# A minibinder for an Asp23/Gls24 family protein

The target, an Asp23/Gls24 family envelope stress response protein from Mycoplasmopsis pulmonis, possibly a single domain of it: MAFILGKIKNKLGENSMENLKLDIINNLKNIIGFCSLTNIDLSEAFAKKVNENKWNELILIETNEKQVSIKFALIVMDSIRLDFIMKSIKASIKNILSSYSLTIKTLDIYVRGVSCDKK

The starting binder, 71 residues long: MSKQERLRLEGDERMQKFLKENPGSYIEVHIQEEIMIYDNKSKKGKHVFRVIIPLSEEEDPDKPVKFIDFN

Predicted starting complex, target first:
């Protein structure tokens, strides 16, 4: 089930939700240790690399008033500390949300794999 | 290296080893207001580490991240 952004009462319409997802994606790509988003359905046995043009479908966002809950799954580099990656993601998303006058309610991140691919 | 730094390094190495040795497993990271929930139900035989990072916790890079492991 995808989060239904169109039910946000305030000013977050469909264009703003797309912009929010795009902002998150573009900033995730700049986080040291981030490799890719992956399939969110944890009942699927294995993480999959997904083409970047479909990453907006891999971020689930639910808003209530001015708070957001965000879910996604990712693959990380094994050479970078996981706690450093997660704190970097937390800081980046807090900053993005502040430009929308939103705050984090929950941020649920599923680390489904580690990659040694060159990057 | 301080004791806290050493403990954080060991925890991270353990999580990365877990992911490499157990294809199909995952680590749950929950960043939220502090709510301690202990649920060690395995999901179809997968091992799940849970990491809770409080929203109110400031960006002290030396502060350890809590790990909850219900193997």
């Amino acid at each position: 089930m995808a989060f239904i952004l169109g039910k946000i009462k305030n000013k977050l319409g469909e264009n703003s939700m797309e912009n929010l997802k795009l902002d998150i994606i573009n900033n995730l790509k700049n986080i040291i240790g981030f490799c890719s988003l992956t399939n969110i359905d944890l009942s699927e046995a294995f993480a999959k690399k997904v083409n970047e043009n479909k990453w907006n479908e891999l971020i689930l966002i639910e808003t209530n008033e001015k708070q957001v809950s965000i879910k996604f799954a990712l693959i990380v580099m094994d050479s970078i500390r996981l706690d450093f990656i997660m704190k970097s993601i937390k800081a980046s998303i807090k900053n993005i949300l502040s430009s929308y006058s939103l705050t984090i309610k929950t941020l649920d991140i599923y680390v489904r794999g580690v990659s040694c691919d060159k990057k | 290296m301080s004791k806290q730094e050493r403990l954080r390094l060991e925890g991270d190495e353990r999580m990365q080893k877990f992911l490499k040795e157990n294809p199909g497993s995952y680590i749950e990271v929950h960043i939220q207001e502090e709510i301690m929930i202990y649920d060690n139900k395995s999901k179809k035989g997968k091992h799940v580490f849970r990491v809770i990072i409080p929203l109110s916790e400031e960006e002290d890079p030396d502060k350890p991240v809590k790990f909850i492991d219900f193997n």

The site combines a target strand, Leu107 to Val111, with a helix carrying Leu82, Met86, Lys87 and Lys90. The binder's first strand pairs with the target strand through backbone hydrogen bonds from Ile27, Val29 and Ile31. Its first helix lies against target Asp78, Arg81, Leu82 and Val114, and a long loop reaches Lys87 and Lys90.

All structures and binding effects here are computed, and none has been checked by experiment. Each variant is compared with the working design, the best one up to that point.

## Y26I, Q32Y and K63E

Binder Tyr26, in the first strand, rests against target Leu42, Tyr110 and Arg112. In the loops, Gln32 grazes target Lys105 and Thr106, and the backbone of Lys63 hydrogen-bonds to Lys87. What happens when they become isoleucine, tyrosine and glutamate?

The variant is predicted to bind more weakly, and it has no reliable modeled placement. Losing the broad Tyr26 ring may matter, but the three effects cannot be separated.

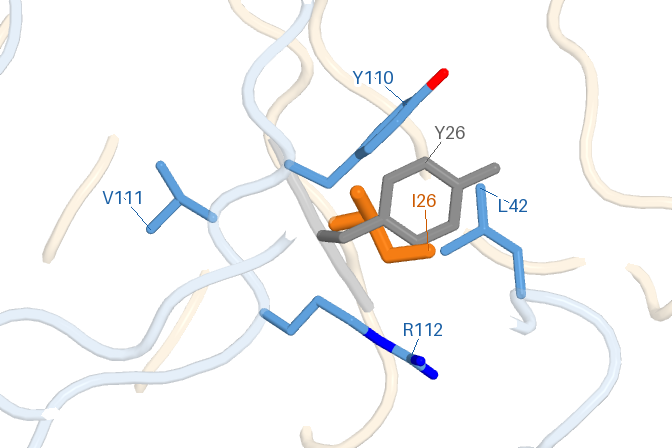
Y26I near target Leu42, Tyr110, Val111 and Arg112, with the old side chain gray, the new one orange and target residues blue. These views use one predicted model apiece and draw its polar contacts as dashes; the description keeps to bonds found in a majority of the models.

## V29M

Binder Val29 sits midway along the paired strand, touching target Met86 and bonding through its backbone to Ile109. How does a longer, flexible methionine fare?

Predicted affinity decreases, and the binder's position becomes uncertain. Valine branches close to the backbone and favors strands, so it may support the pairing better.

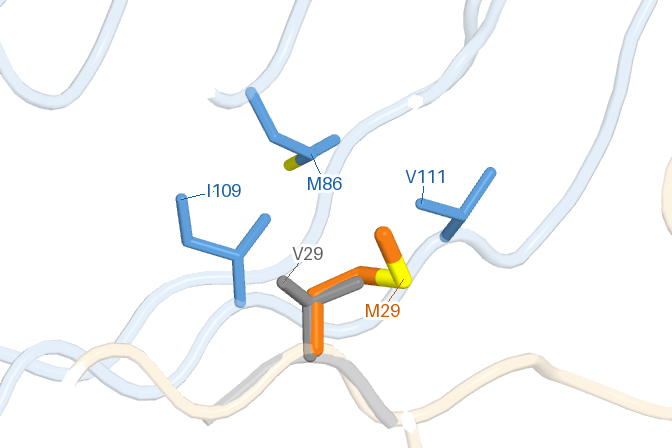
V29M beside target Met86, Ile109 and Val111.

## I31M

At the end of that strand, binder Ile31 contacts target Lys90 and Leu107 and pairs with the Leu107 backbone. What does methionine do here?

Predicted binding is essentially unchanged, so Ile31 stays. Met31 keeps those contacts and also reaches target Met86, suggesting some latitude in hydrophobic shape at this position.

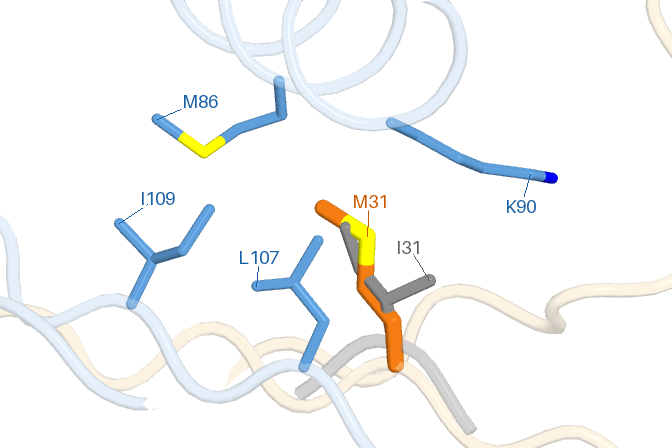
I31M among target Met86, Lys90, Leu107 and Ile109.

## E59D

Binder Glu59, in the long loop, only brushes target Lys94. Does shortening this acidic side chain by one carbon matter?

The mutation is predicted to boost binding and enters the working design. Asp59 forms salt bridges with target Lys90 and Lys94, and the backbone of binder Glu58 gains a hydrogen bond to Lys87. The shorter side chain probably presents its charge better to this lysine-rich face.

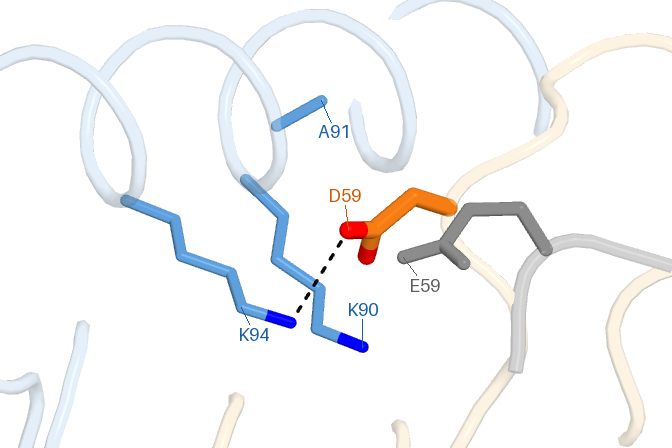
E59D near target Lys90, Ala91 and Lys94.

## I53M

Binder Ile53, in the third strand, leans on target Met86. What follows if it becomes methionine?

This variant is predicted to bind more weakly. Met53 touches both Met86 and Lys87, but binder Glu58 loses its backbone bond to Lys87, and binder Pro61 leaves target Phe84. The longer side chain may disturb the loop's seating.

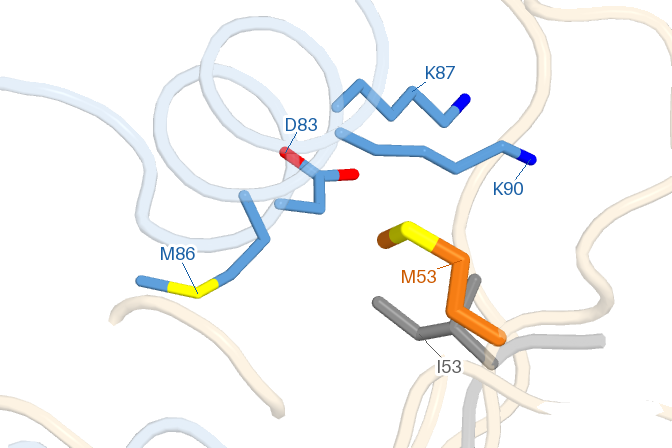
I53M facing target Asp83, Met86, Lys87 and Lys90.

## E28I

Binder Glu28, in the paired strand, lies against target Tyr110. What is the effect of an uncharged isoleucine?

Predicted affinity increases, and Ile28 joins Asp59 in the working design. It still contacts Tyr110, while binder Gln16 loses a hydrogen bond to the target Ile80 backbone. A strand-favoring hydrophobic residue may sit well beside the ring, though the contacts alone do not explain the gain.

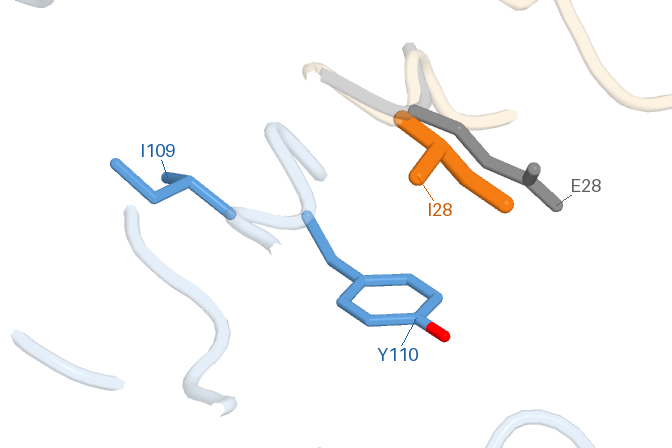
E28I next to target Ile109 and Tyr110.

## L55F

Binder Leu55, early in the long loop, touches target Ile104 and hydrogen-bonds through its backbone to Lys90. How does phenylalanine compare?

It is predicted to diminish binding sharply, and no dependable arrangement of the complex emerges. The rigid ring may be too bulky for the space leucine occupies.

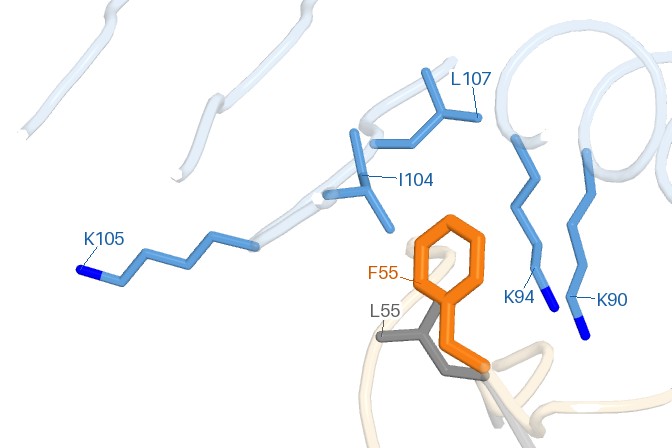
L55F near target Lys90, Lys94, Ile104, Lys105 and Leu107.

## I28F

Binder Ile28 has target Tyr110 as its partner. What if phenylalanine puts a second ring there?

The variant is predicted to bind much more weakly. Phe28 contacts Asp108 as well as Tyr110, and binder Gln16 regains its bond to Ile80, so lost contacts are not the explanation. A large nonpolar ring may be a poor neighbor for the charged Asp108.

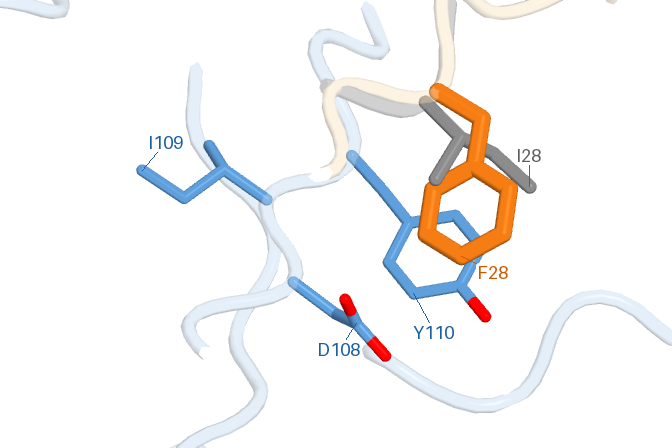
I28F over target Asp108, Ile109 and Tyr110.

## Y26D, I27W and V29W

Binder Tyr26 covers target Leu42, Tyr110 and Arg112. Along the same strand, Ile27 touches and pairs with Val111, while Val29 touches Met86 and pairs with Ile109. How does the strand respond to an aspartate and two tryptophans?

Predicted affinity decreases steeply, and the model cannot place the binder with confidence. Two large rings could crowd the pairing, and aspartate gives up the tyrosine's broad surface, but no single mutation can be blamed.

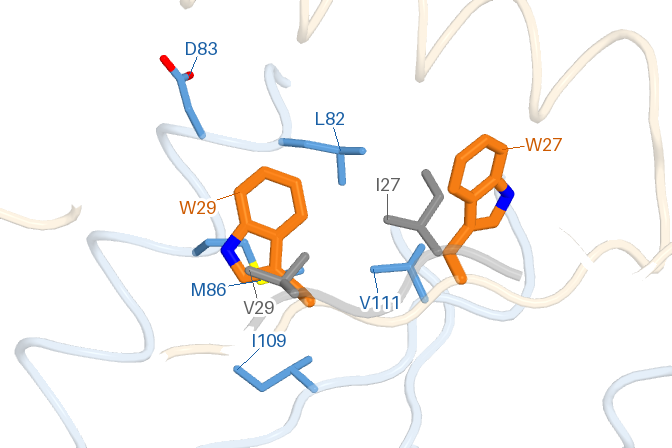
I27W and V29W beside target Leu82, Asp83, Met86, Ile109 and Val111.

## P61D

Binder Pro61, in the long loop, nestles against target Phe84, Lys87 and Ser88. What does an aspartate do this close to a lysine?

It is predicted to diminish binding greatly. Asp61 hardly reaches Lys87, binder Glu58 and Asp60 lose their backbone bonds to that lysine, and Asp59 loses its salt bridge with Lys94. New contacts from binder Gln16, Gln32 and Pro54 do not compensate. Proline's rigid ring probably shapes the loop for its neighbors.

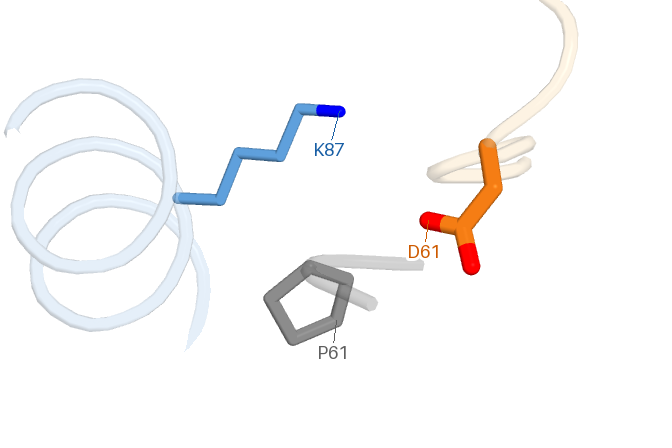
P61D near target Lys87, with the old binder laid onto the new pose.

## E58I

Binder Glu58 meets target Lys87 through a backbone hydrogen bond. Does the identity of its side chain matter, if isoleucine takes its place?

Predicted affinity decreases. Ile58 makes only glancing contact with Lys87, and binder Asp59 loses its salt bridge with Lys94, although a few contacts form elsewhere. A branched, nonpolar residue may alter the loop's shape, and it removes a negative charge near the lysines.

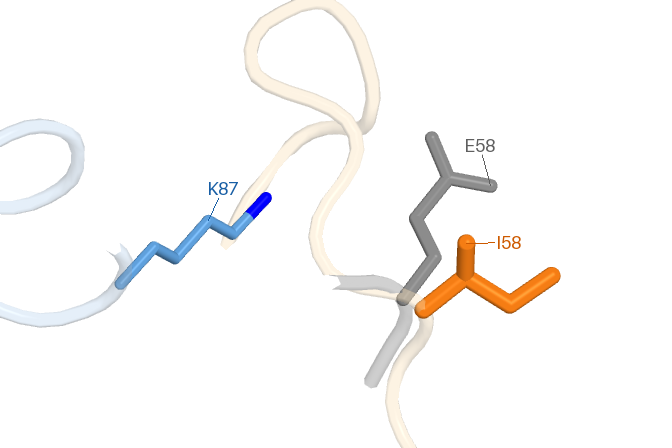
E58I near target Lys87.

## V29Y

Binder Val29 still contacts target Met86 and pairs with Ile109. What happens with tyrosine here?

The variant is predicted to bind more weakly. Tyr29 keeps the backbone bond and touches target Leu82, Met86 and Val111, while binder Phe67 loses contact with Asp83. Together with the methionine result, this suggests that the position suits a compact side chain, even when a larger one reaches more residues.

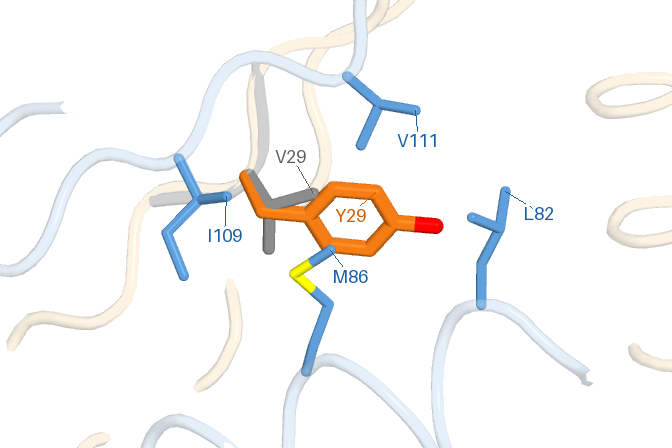
V29Y among target Leu82, Met86, Ile109 and Val111.

## D62S

The backbone of binder Asp62, in the long loop, hydrogen-bonds to target Arg81. What changes with a small, neutral serine?

Predicted affinity holds about level, and Asp62 is retained. Ser62 lacks the Arg81 bond and merely skims Phe84, so that bond probably contributes little.

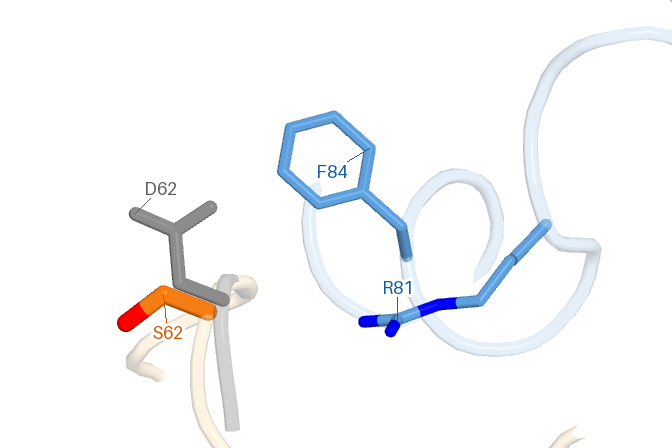
D62S near target Arg81 and Phe84.

## I28E, K41Y and K44D

Binder Ile28 rests on target Tyr110. Binder Lys41, in the second strand, and Lys44, in a loop, have no lasting contact with the target. What comes of restoring Glu28 while replacing the lysines with tyrosine and aspartate?

This variant is predicted to bind much more tightly and becomes the working design. The binder shifts on the target. Glu28 touches and hydrogen-bonds to Tyr110, despite lying near the like-charged Asp108. Binder Val29 now packs against Ile109, Ile31 reaches Met86, and Gln16 bonds to the Ile80 backbone again. Binder Ile53 leaves Met86, and Leu55 gives up Ile104 and its backbone bond to Lys90.

Tyr41 and Asp44 make no steady target contact either. They may act through the binder's fold or its lower positive charge, which could suit a site rich in lysine and arginine. Since isoleucine earlier outperformed glutamate at position 28, the setting appears to matter, and no one mutation can take the credit.

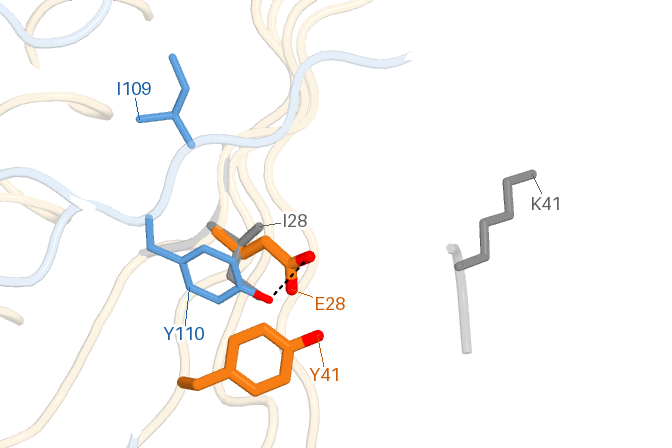
I28E and K41Y, with target Ile109 and Tyr110.

## I31V

Binder Ile31 now contacts target Met86, Lys90 and Leu107 while pairing with the Leu107 backbone. How does the smaller valine perform?

Predicted binding is about the same, and isoleucine remains. Val31 loses Met86 but keeps the rest, and binder Met36 trades contact with Asp83 for Lys90. Here too, the position seems tolerant of modest hydrophobic changes.

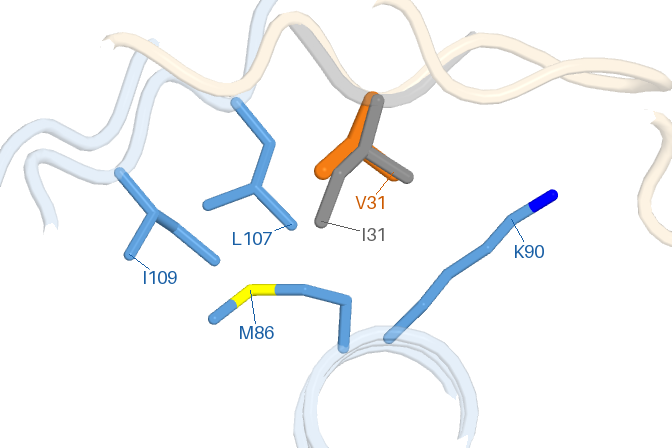
I31V among target Met86, Lys90, Leu107 and Ile109.

## K20A, Y26I and I31M

Binder Lys20, in the first helix, forms a salt bridge with target Asp78 and touches Val114. Tyr26 contacts Leu42, Tyr110 and Arg112, and Ile31 contacts Met86, Lys90 and Leu107. What do alanine, isoleucine and methionine do together?

The combination is predicted to diminish binding. Ala20 loses Asp78 and scarcely meets Val114, Ile26 no longer reaches Arg112, and Met31 keeps its packing without the backbone bond to Leu107. Binder Glu28 also loses its hydrogen bond to Tyr110, while Pro23 gains contact with target Phe46. I31M alone was neutral in an earlier design, which casts suspicion on the other two mutations without settling the matter.

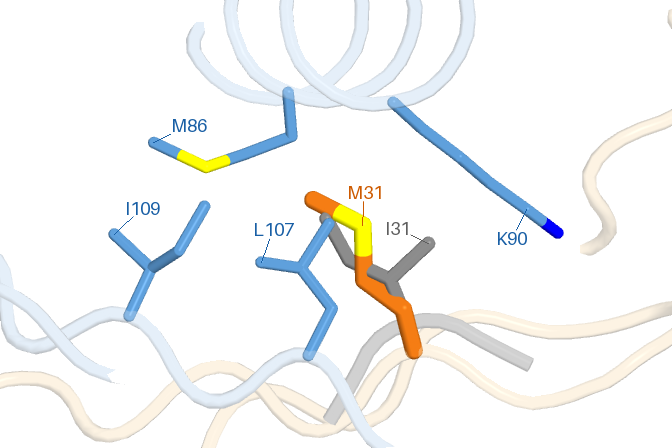
I31M beside target Met86, Lys90, Leu107 and Ile109.

## The resulting design

The best design overall comes from the I28E, K41Y and K44D variant: MSKQERLRLEGDERMQKFLKENPGSYIEVHIQEEIMIYDNYSKDGKHVFRVIIPLSEEDDPDKPVKFIDFN

It differs from the start by K41Y, K44D and E59D. It is predicted to bind much more tightly than the starting binder, with a confidently modeled interface. In its shifted position, Asp59 no longer shows its salt bridges, while binder Glu57 forms one with target Lys87.

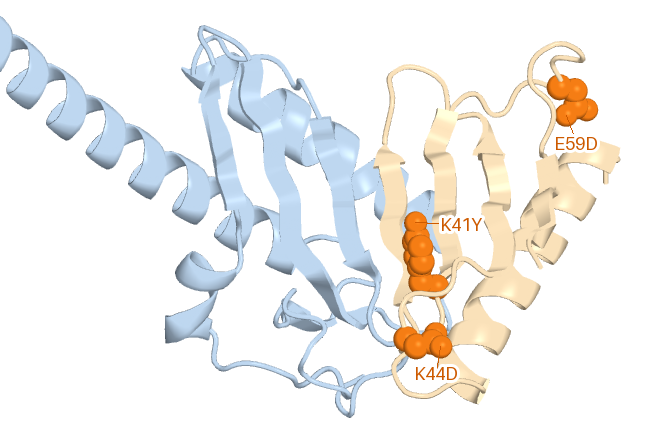
The final complex, with the target pale blue, the binder pale orange and side chains that differ from the start as orange spheres.

## What this target wants

The predictions favor a binder strand whose positions 27, 29 and 31 pair with target Val111, Ile109 and Leu107. Compact, branched hydrophobic side chains suit this strand. Valine is preferred at 29, while 31 accepts isoleucine, valine or methionine. Position 28, against target Tyr110, can take isoleucine or glutamate depending on the setting. Tyr26 seems worth keeping, although it was never changed alone.

In the modeled helix, binder Arg8 and Lys20 supply positive charges for target Asp83 and Asp78, Asp12 and Gln16 bond to the target backbone, and Met15 and Leu19 cover Leu82 and Val114. Binder Met36 and Tyr38 add packing against Met86.

Near the target's lysines, the predictions favor an acidic loop with Glu58, Asp59 and a rigid Pro61, preceded by Ile53 and Leu55. Removing two binder lysines outside the interface may also help. They disfavor aromatic rings at 28, 29 and 55, methionine at 29 and 53, and loop changes that sacrifice the hydrogen bonds to target Lys87.